# Fitting a nanobody to a ribbon-helix-helix protein

This site asks a binder to cover greasy helical surface while accommodating the acidic and basic side chains around it. The target is a ribbon-helix-helix domain-containing protein from Pseudomonadota, and the binder is a nanobody (VHH). All structures are computed, and every effect comes from comparing predictions rather than from measurement.

Target sequence: MTARGRKNAQGQVRPRKRSVRIGGHDTSVSLEGAFWDALGEIARARRVSLNATIAAVDRERLGNLSSALRLFVLESLRRRGG

Starting nanobody: QVQLVETGGGLVQPGGSLRLSCTASGFTLSDDMENWVRQAPGKGLEWLSGIDTDGGDAYYADSVKGRFTISRDNAKNTLYLQMNSLQPDDTAVYFCARIPDGKKGYLSVYWGQGTQVTVSS

A model of the two together, with the target as the first chain:
Amino acid sequence: MTARGRKNAQGQVRPRKRSVRIGGHDTSVSLEGAFWDALGEIARARRVSLNATIAAVDRERLGNLSSALRLFVLESLRRRGG
Amino acid sequence: QVQLVETGGGLVQPGGSLRLSCTASGFTLSDDMENWVRQAPGKGLEWLSGIDTDGGDAYYADSVKGRFTISRDNAKNTLYLQMNSLQPDDTAVYFCARIPDGKKGYLSVYWGQGTQVTVSS
């Protein structure tokens, strides 16, 4: 339980900004750590780079990129049934 | 077996308020990020809000910031969404969803079955 407090203080529960190269440009994306970790796992499972995964979501998004990425993660990892 | 169940939906007039609940069963909520997502008729999903299961900071989409408040009660394994100043455009099925802390190596997002909210005069 004690590790949670330090993680909270260091931004595990708040968006973290990362620079991502999309279409030859650096784009700033802010996501919570849990979403960054999950996005990386989706990219790995699909055998594509993280940047390519984000670029694909960016091309199809209906809102801002960070919100689109959160939805992409939640849908891609949705547990079928149960 | 993990299940999430949303309750609290219903019919409400414009300007009204509702509080949605999402109760988890099958394990104690910890180290995860809980989220509210909605789907309006004939539209795609919209992420609304997220909160750490330990009652940490909350985050909101611009469309609901200032009107919706996410919270949780760890003792009851229950996530809440307080929705104020509801408008017809808020009509949707509302889902709770949990994304695990990626450090656990367990990469499944649990979703509830959803609860209908209808805002109509």

Numbering is sequential along each chain and follows no antibody scheme. Each step mutates the baseline, the best design so far, and its mutations carry forward only where stated.

## Step 1: p.Asn35Leu + p.Tyr59Arg

Binder Asn35 in CDR1 rests against target Leu74, while Tyr59 in CDR2 lies along target Val13, Arg14 and Pro15, hydrogen-bonding to the backbone there. Replacing both is expected to reduce affinity. The variant has no reliable placement, so the loss cannot be traced to either mutation.

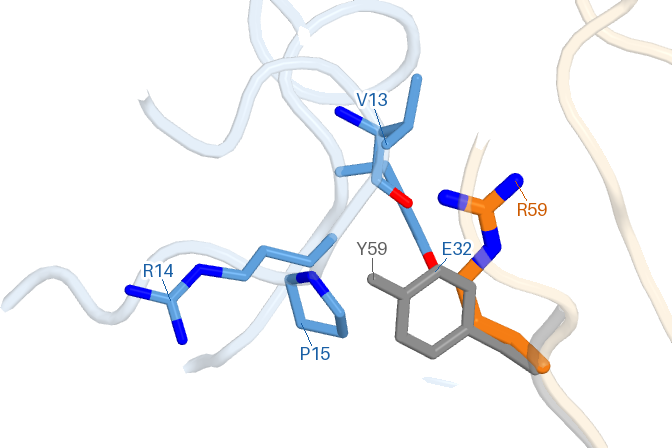
p.Tyr59Arg overlaid on the baseline pose near target Val13, Arg14 and Pro15, with the old side chain gray, the new one orange and target residues blue. Only one of the repeated predictions is pictured each time, with dashes for its possible hydrogen bonds; the text goes by what most predictions agree on, which may be fewer bonds.

## Step 2: p.Ser108Gly + p.Val109Ala

In CDR3, Ser108 touches target Arg79, and Val109 covers target Leu74 and Leu77 while pairing its backbone with Leu77 and Arg79. Trimming both is expected to reduce affinity sharply. No dependable complex emerges; lost nonpolar surface and a floppier loop are plausible causes.

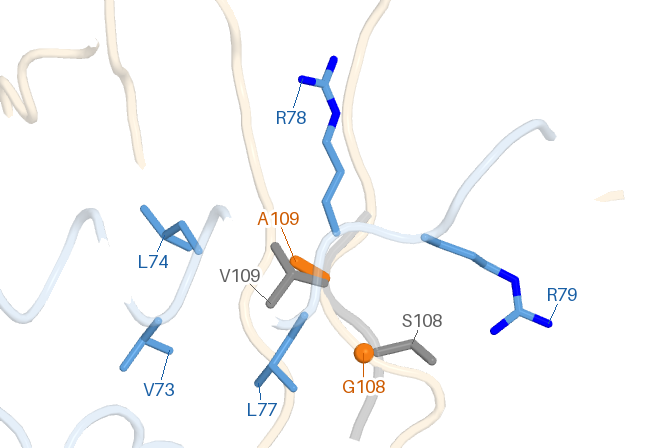
p.Ser108Gly + p.Val109Ala overlaid on the baseline pose beside target Leu74, Leu77 and Arg79.

## Step 3: p.Met33His + p.Leu107Tyr

Binder Met33 in CDR1 meets target Glu32 and Phe35, and Leu107 in CDR3 meets target Ala38, Glu41 and Leu77. Predicted affinity is essentially unchanged. His33 adds target Ala34, Tyr107 trades Glu41 for Asp37, and binder Tyr59 loses its hydrogen bond to Arg14, so gains and losses may cancel.

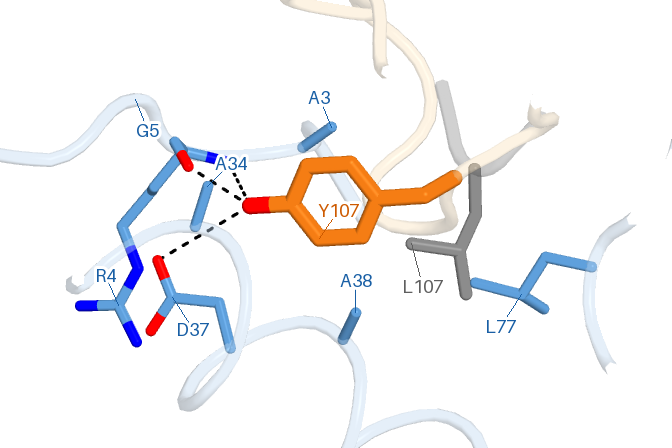
p.Leu107Tyr with target Asp37, Ala38 and Leu77.

## Step 4: p.Gly102Leu + p.Val109Leu

Gly102 in CDR3 has no lasting target contact, whereas binder Val109 sits on target Leu74 and Leu77. Leucine at both positions is expected to reduce affinity. The new contacts are uncertain, but the loop may need glycine's flexibility or valine's compact shape.

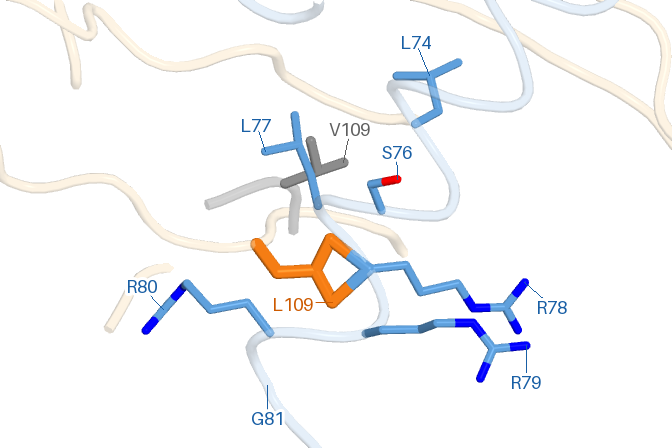
p.Val109Leu with target Leu74, Leu77 and Arg79.

## Step 5: p.Tyr106Gln + p.Val109Trp

Binder Val109, on the same target leucines, now changes alongside Tyr106, a CDR3 residue without a steady partner. A large reduction in affinity is expected. The binding geometry is unresolved, though tryptophan could be too bulky where the two backbones pair.

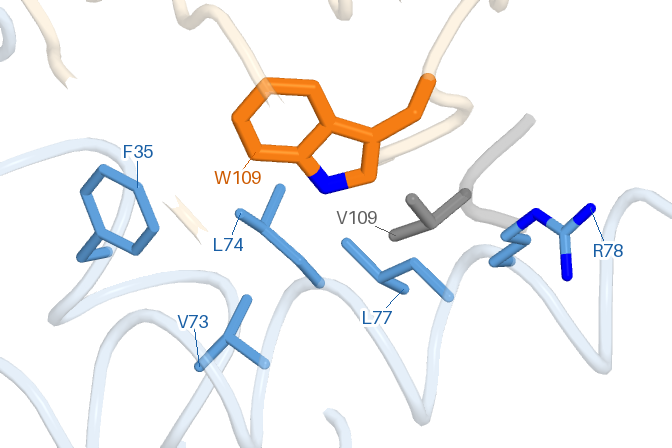
p.Val109Trp with target Phe35, Leu74 and Leu77.

## Step 6: p.Asn35Trp + p.Ile99Ser

Binder Asn35 touches target Leu74, and Ile99 in CDR3 touches target Phe35 and Leu74. Together the mutations are expected to reduce affinity. Without a trustworthy pose, crowding by tryptophan and loss of isoleucine's hydrophobic surface both remain possible.

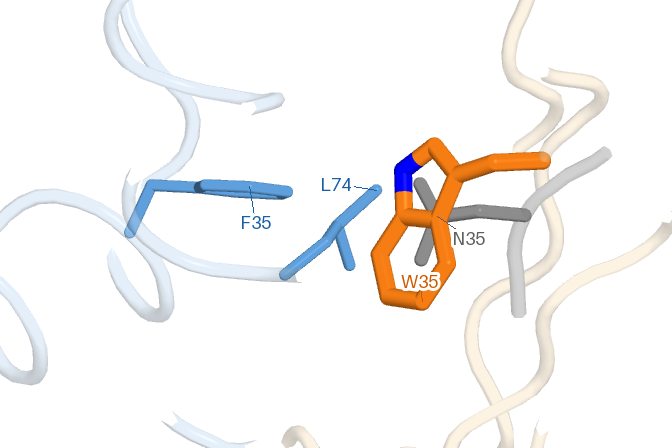
p.Asn35Trp with target Phe35 and Leu74.

## Step 7: p.Ala97Leu + p.Tyr106Gln

Ala97, at the base of CDR3, only grazes target Leu74, and binder Tyr106 makes no persistent contact. This pair is expected to reduce affinity greatly. The nanobody finds no clear position, perhaps because leucine overfills the space or because Tyr106 helps shape the loop.

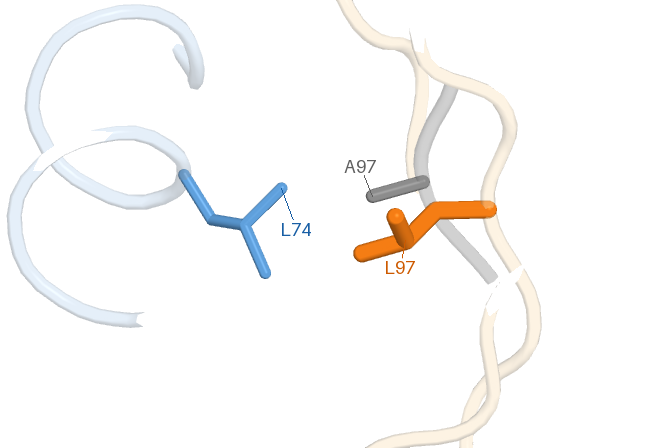
p.Ala97Leu beside target Leu74.

## Step 8: p.Tyr106Gly + p.Leu107Tyr

Binder Tyr106 has no regular partner, while its neighbour Leu107 lies against target Ala38, Glu41 and Leu77. Affinity is expected to stay about level. Tyr107 keeps those partners and adds Asp37, but binder Tyr59 lets go of target Arg14. Gly106 remains disengaged, suggesting that the ring it replaces is dispensable here.

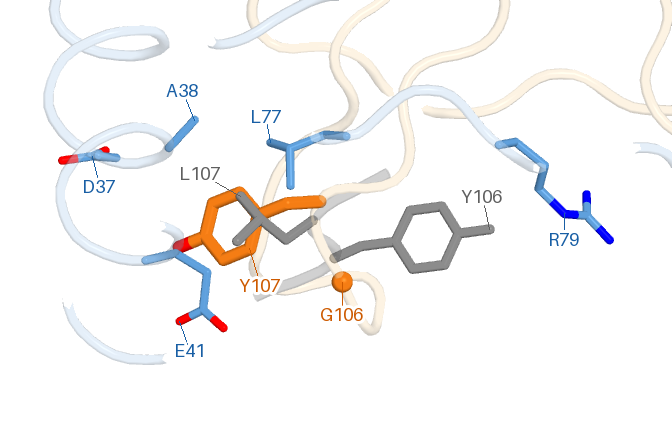
p.Tyr106Gly + p.Leu107Tyr with target Asp37, Ala38, Glu41 and Leu77.

## Step 9: p.Asn35Asp

Binder Asn35, next to target Leu74, becomes an acid of nearly identical shape. The swap is expected to reduce affinity. No firm pose results, and the likely cost is burying a charge against a hydrophobic surface.

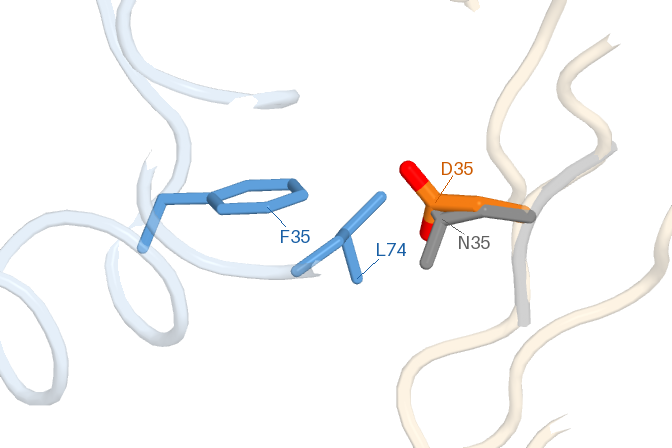
p.Asn35Asp overlaid on the baseline pose near target Phe35 and Leu74.

## Step 10: p.Asn35Trp

Tryptophan replaces binder Asn35 beside target Leu74, this time alone. It is expected to reduce affinity severely. Its contacts cannot be assigned, but the large ring probably does not fit. The milder loss in step 6 might reflect room freed by binder Ser99.

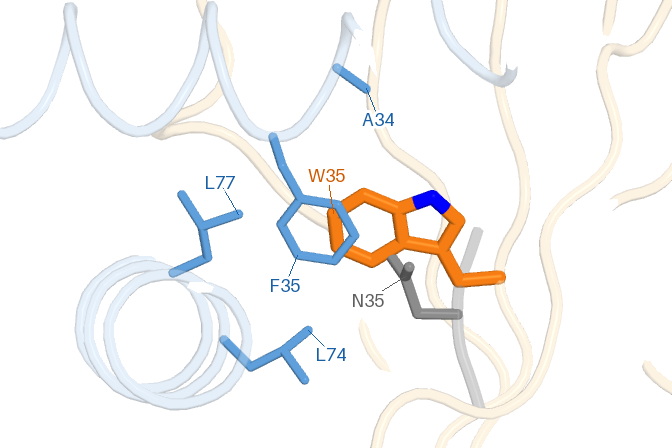
p.Asn35Trp with target Ala34, Phe35, Leu74 and Leu77.

## Step 11: p.Ile99Leu

Binder Ile99, which leans on target Phe35 and Leu74, becomes its isomer. The mutation is expected to enhance affinity and enters the baseline.

Leu99 keeps Phe35, leaves Leu74 and reaches target Ala34, Ala38 and Val73. Moving the branch one carbon outward seems to seat the side chain better between the target helices. That apparently outweighs weaker contact between binder Asp52 and target Val13, and the loss of binder Tyr59's hydrogen bond to Arg14.

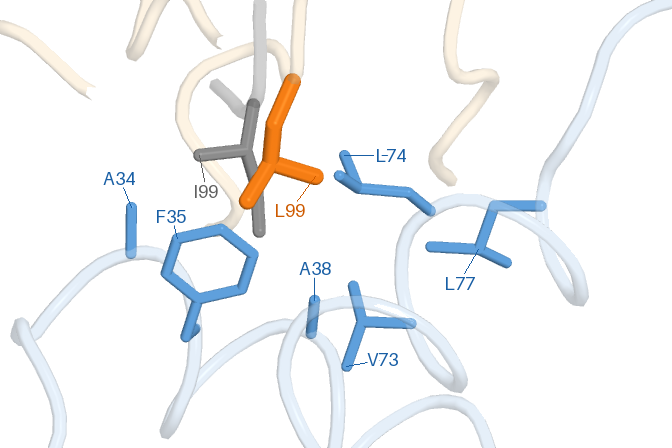
p.Ile99Leu with target Ala34, Phe35, Ala38 and Val73.

## Step 12: p.Asp52Glu + p.Leu107Tyr

Asp52 in CDR2 now just brushes target Val13, and binder Leu107 still meets target Ala38, Glu41 and Leu77. Enhanced affinity is expected, and both mutations join the baseline.

Glu52 forms a salt bridge with target Arg4, plausibly because its extra methylene extends the acid's reach. Tyr107 retains leucine's partners and adds target Asp37. The neutral results with Tyr107 in steps 3 and 8 hint at a role for the salt bridge, but neither mutation is tested alone.

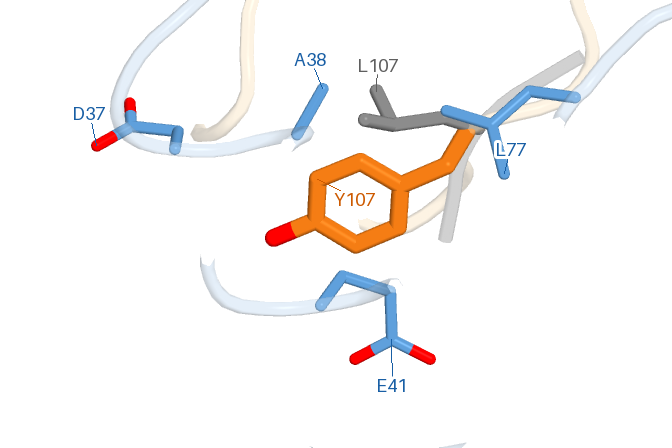
p.Leu107Tyr with target Asp37, Ala38, Glu41 and Leu77.

## Step 13: p.Val109Ala

Binder Val109, over target Leu74 and Leu77, loses two methyl groups. This is expected to reduce affinity. Ala109 keeps the same partners and backbone hydrogen bonds, so the contacts alone do not explain the drop; thinner coverage of the leucines may.

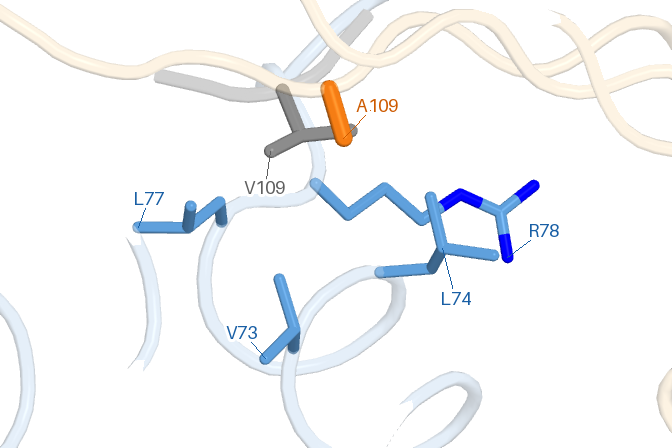
p.Val109Ala with target Val73, Leu74 and Leu77.

## Step 14: p.Ala97Trp + p.Val109Phe

Binder Ala97 now sits against target Leu74, which binder Val109 also touches along with Leu77. Aromatic rings at both positions are expected to reduce affinity steeply. No credible arrangement emerges, consistent with crowding around Leu74 by either ring or both.

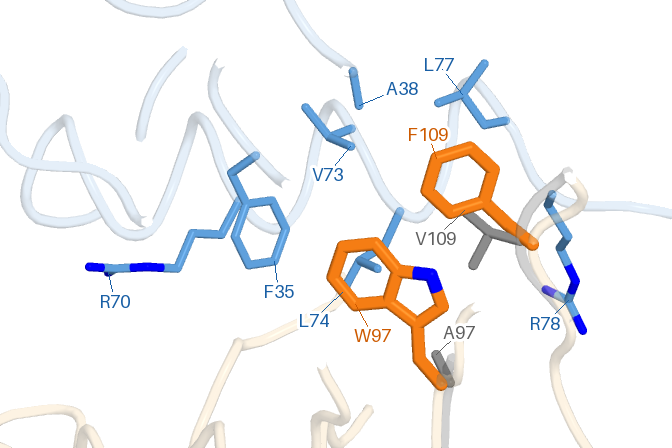
p.Ala97Trp + p.Val109Phe overlaid on the baseline pose near target Phe35, Leu74 and Leu77.

## Step 15: p.Tyr59His

Binder Tyr59 hydrogen-bonds to the backbone of target Val13 and contacts Pro15 and Glu32. Histidine leaves predicted affinity about the same. It keeps the ring contacts and hydrogen-bonds to Glu32 instead, apparently an even trade.

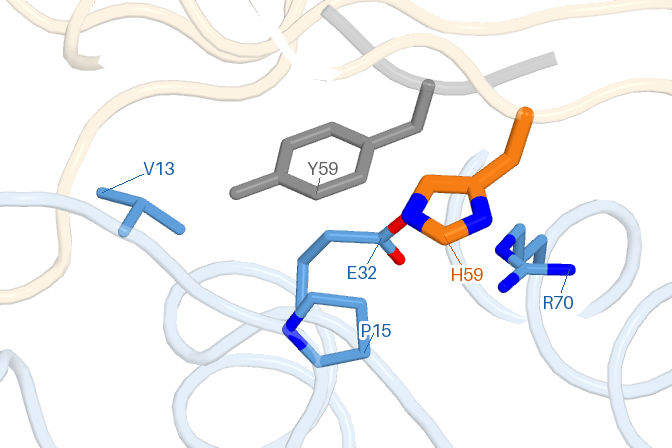
p.Tyr59His with target Val13, Pro15 and Glu32.

## Step 16: p.Tyr107Thr + p.Ser108Trp

Binder Tyr107 spans target Asp37, Ala38, Glu41 and Leu77, and binder Ser108 adjoins target Arg79. The expected result is reduced affinity. Thr107 scarcely reaches Leu77, Trp108 finds no new partner, and binder Trp111 loses target Glu75. Uncovering the helix beneath position 107 is a plausible cause, though it is not isolated.

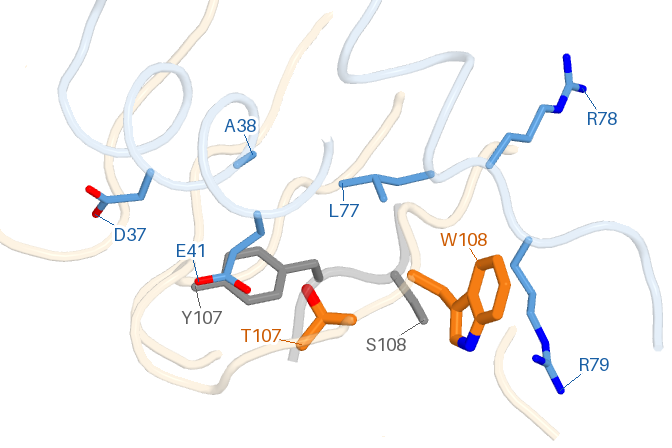
p.Tyr107Thr + p.Ser108Trp with target Asp37, Glu41, Leu77 and Arg79.

## Step 17: p.Ala97Val

Binder Ala97, against target Leu74, gains a branched side chain. The change is expected to reduce affinity. Val97 still meets Leu74, but binder Leu99 loses target Ala38, suggesting that the added bulk disturbs nearby packing.

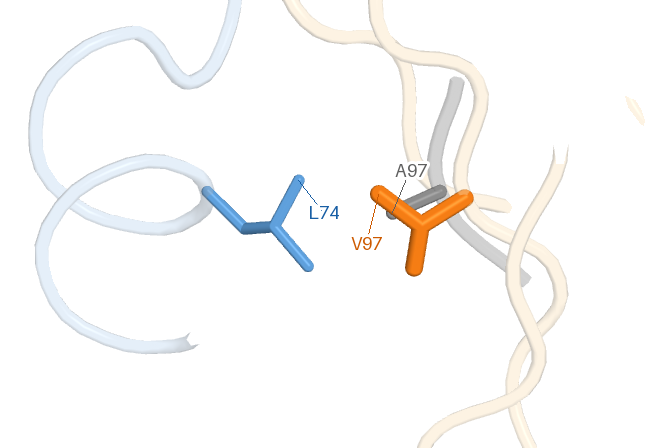
p.Ala97Val beside target Leu74.

## Step 18: p.Asn35Ala

Binder Asn35 contacts both target Phe35 and Leu74 in this baseline. Shortening it to alanine is expected to reduce affinity strongly. Ala35 only skims Leu74, and binder Trp111 parts from target Glu75. The small side chain probably leaves a gap.

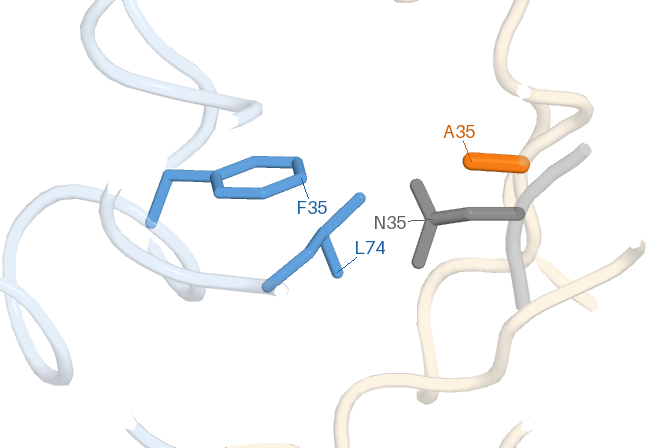
p.Asn35Ala with target Phe35 and Leu74.

## Step 19: p.Asn35Ser

Binder Asn35, against the same target residues, becomes a smaller polar residue. Serine is expected to reduce affinity, though less than alanine. It makes faint contact with target Phe35 and Leu74, so its hydroxyl may partly stand in for the amide.

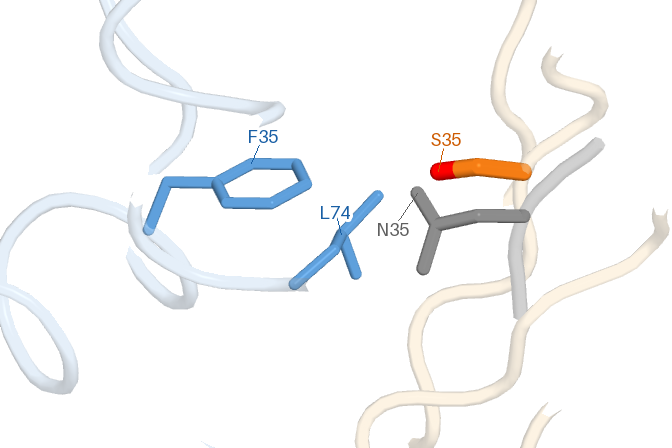
p.Asn35Ser with target Phe35 and Leu74.

## The resulting design

The best design is the baseline from step 12, carrying p.Asp52Glu + p.Ile99Leu + p.Leu107Tyr. Together these are expected to enhance affinity greatly over the start, although the modelled interface is only moderately confident.

Final nanobody: QVQLVETGGGLVQPGGSLRLSCTASGFTLSDDMENWVRQAPGKGLEWLSGIETDGGDAYYADSVKGRFTISRDNAKNTLYLQMNSLQPDDTAVYFCARLPDGKKGYYSVYWGQGTQVTVSS

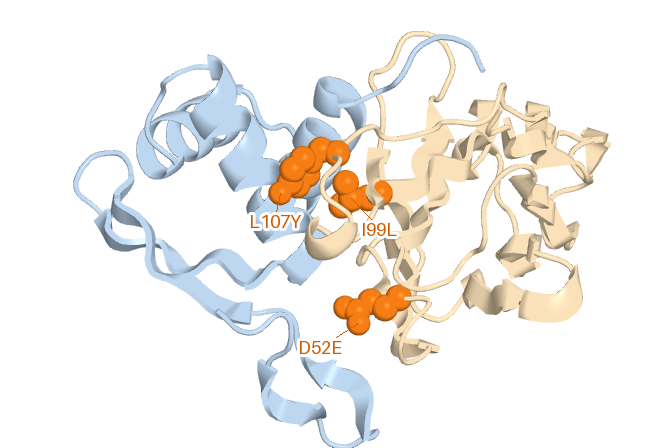
The final complex, with the target pale blue, the binder pale orange and side chains that differ from the start as orange spheres.

## What this target wants from a binder

The predictions favor a close fit around target Phe35, Leu74 and Leu77. On the binder, that means the neutral amide of Asn35, a small Ala97, Leu99 reaching between the helices, and a compact Val109 whose backbone pairs with the target. Framework residues Val37, Leu45, Trp47 and Trp111, never varied here, cover the target from Arg70 to Arg78.

The rim appears more tolerant. Binder position 107 suits a sizeable side chain such as tyrosine or leucine, and position 59 accepts either tyrosine or histidine as a hydrogen-bonding ring. Acidic binder residues Glu52 and Asp54 complement target Arg4.

The predictions disfavor shrinking, enlarging or charging binder position 35, adding bulk at 97, and trimming 109. Larger residues at 109 also fare poorly, although they appear only alongside other mutations.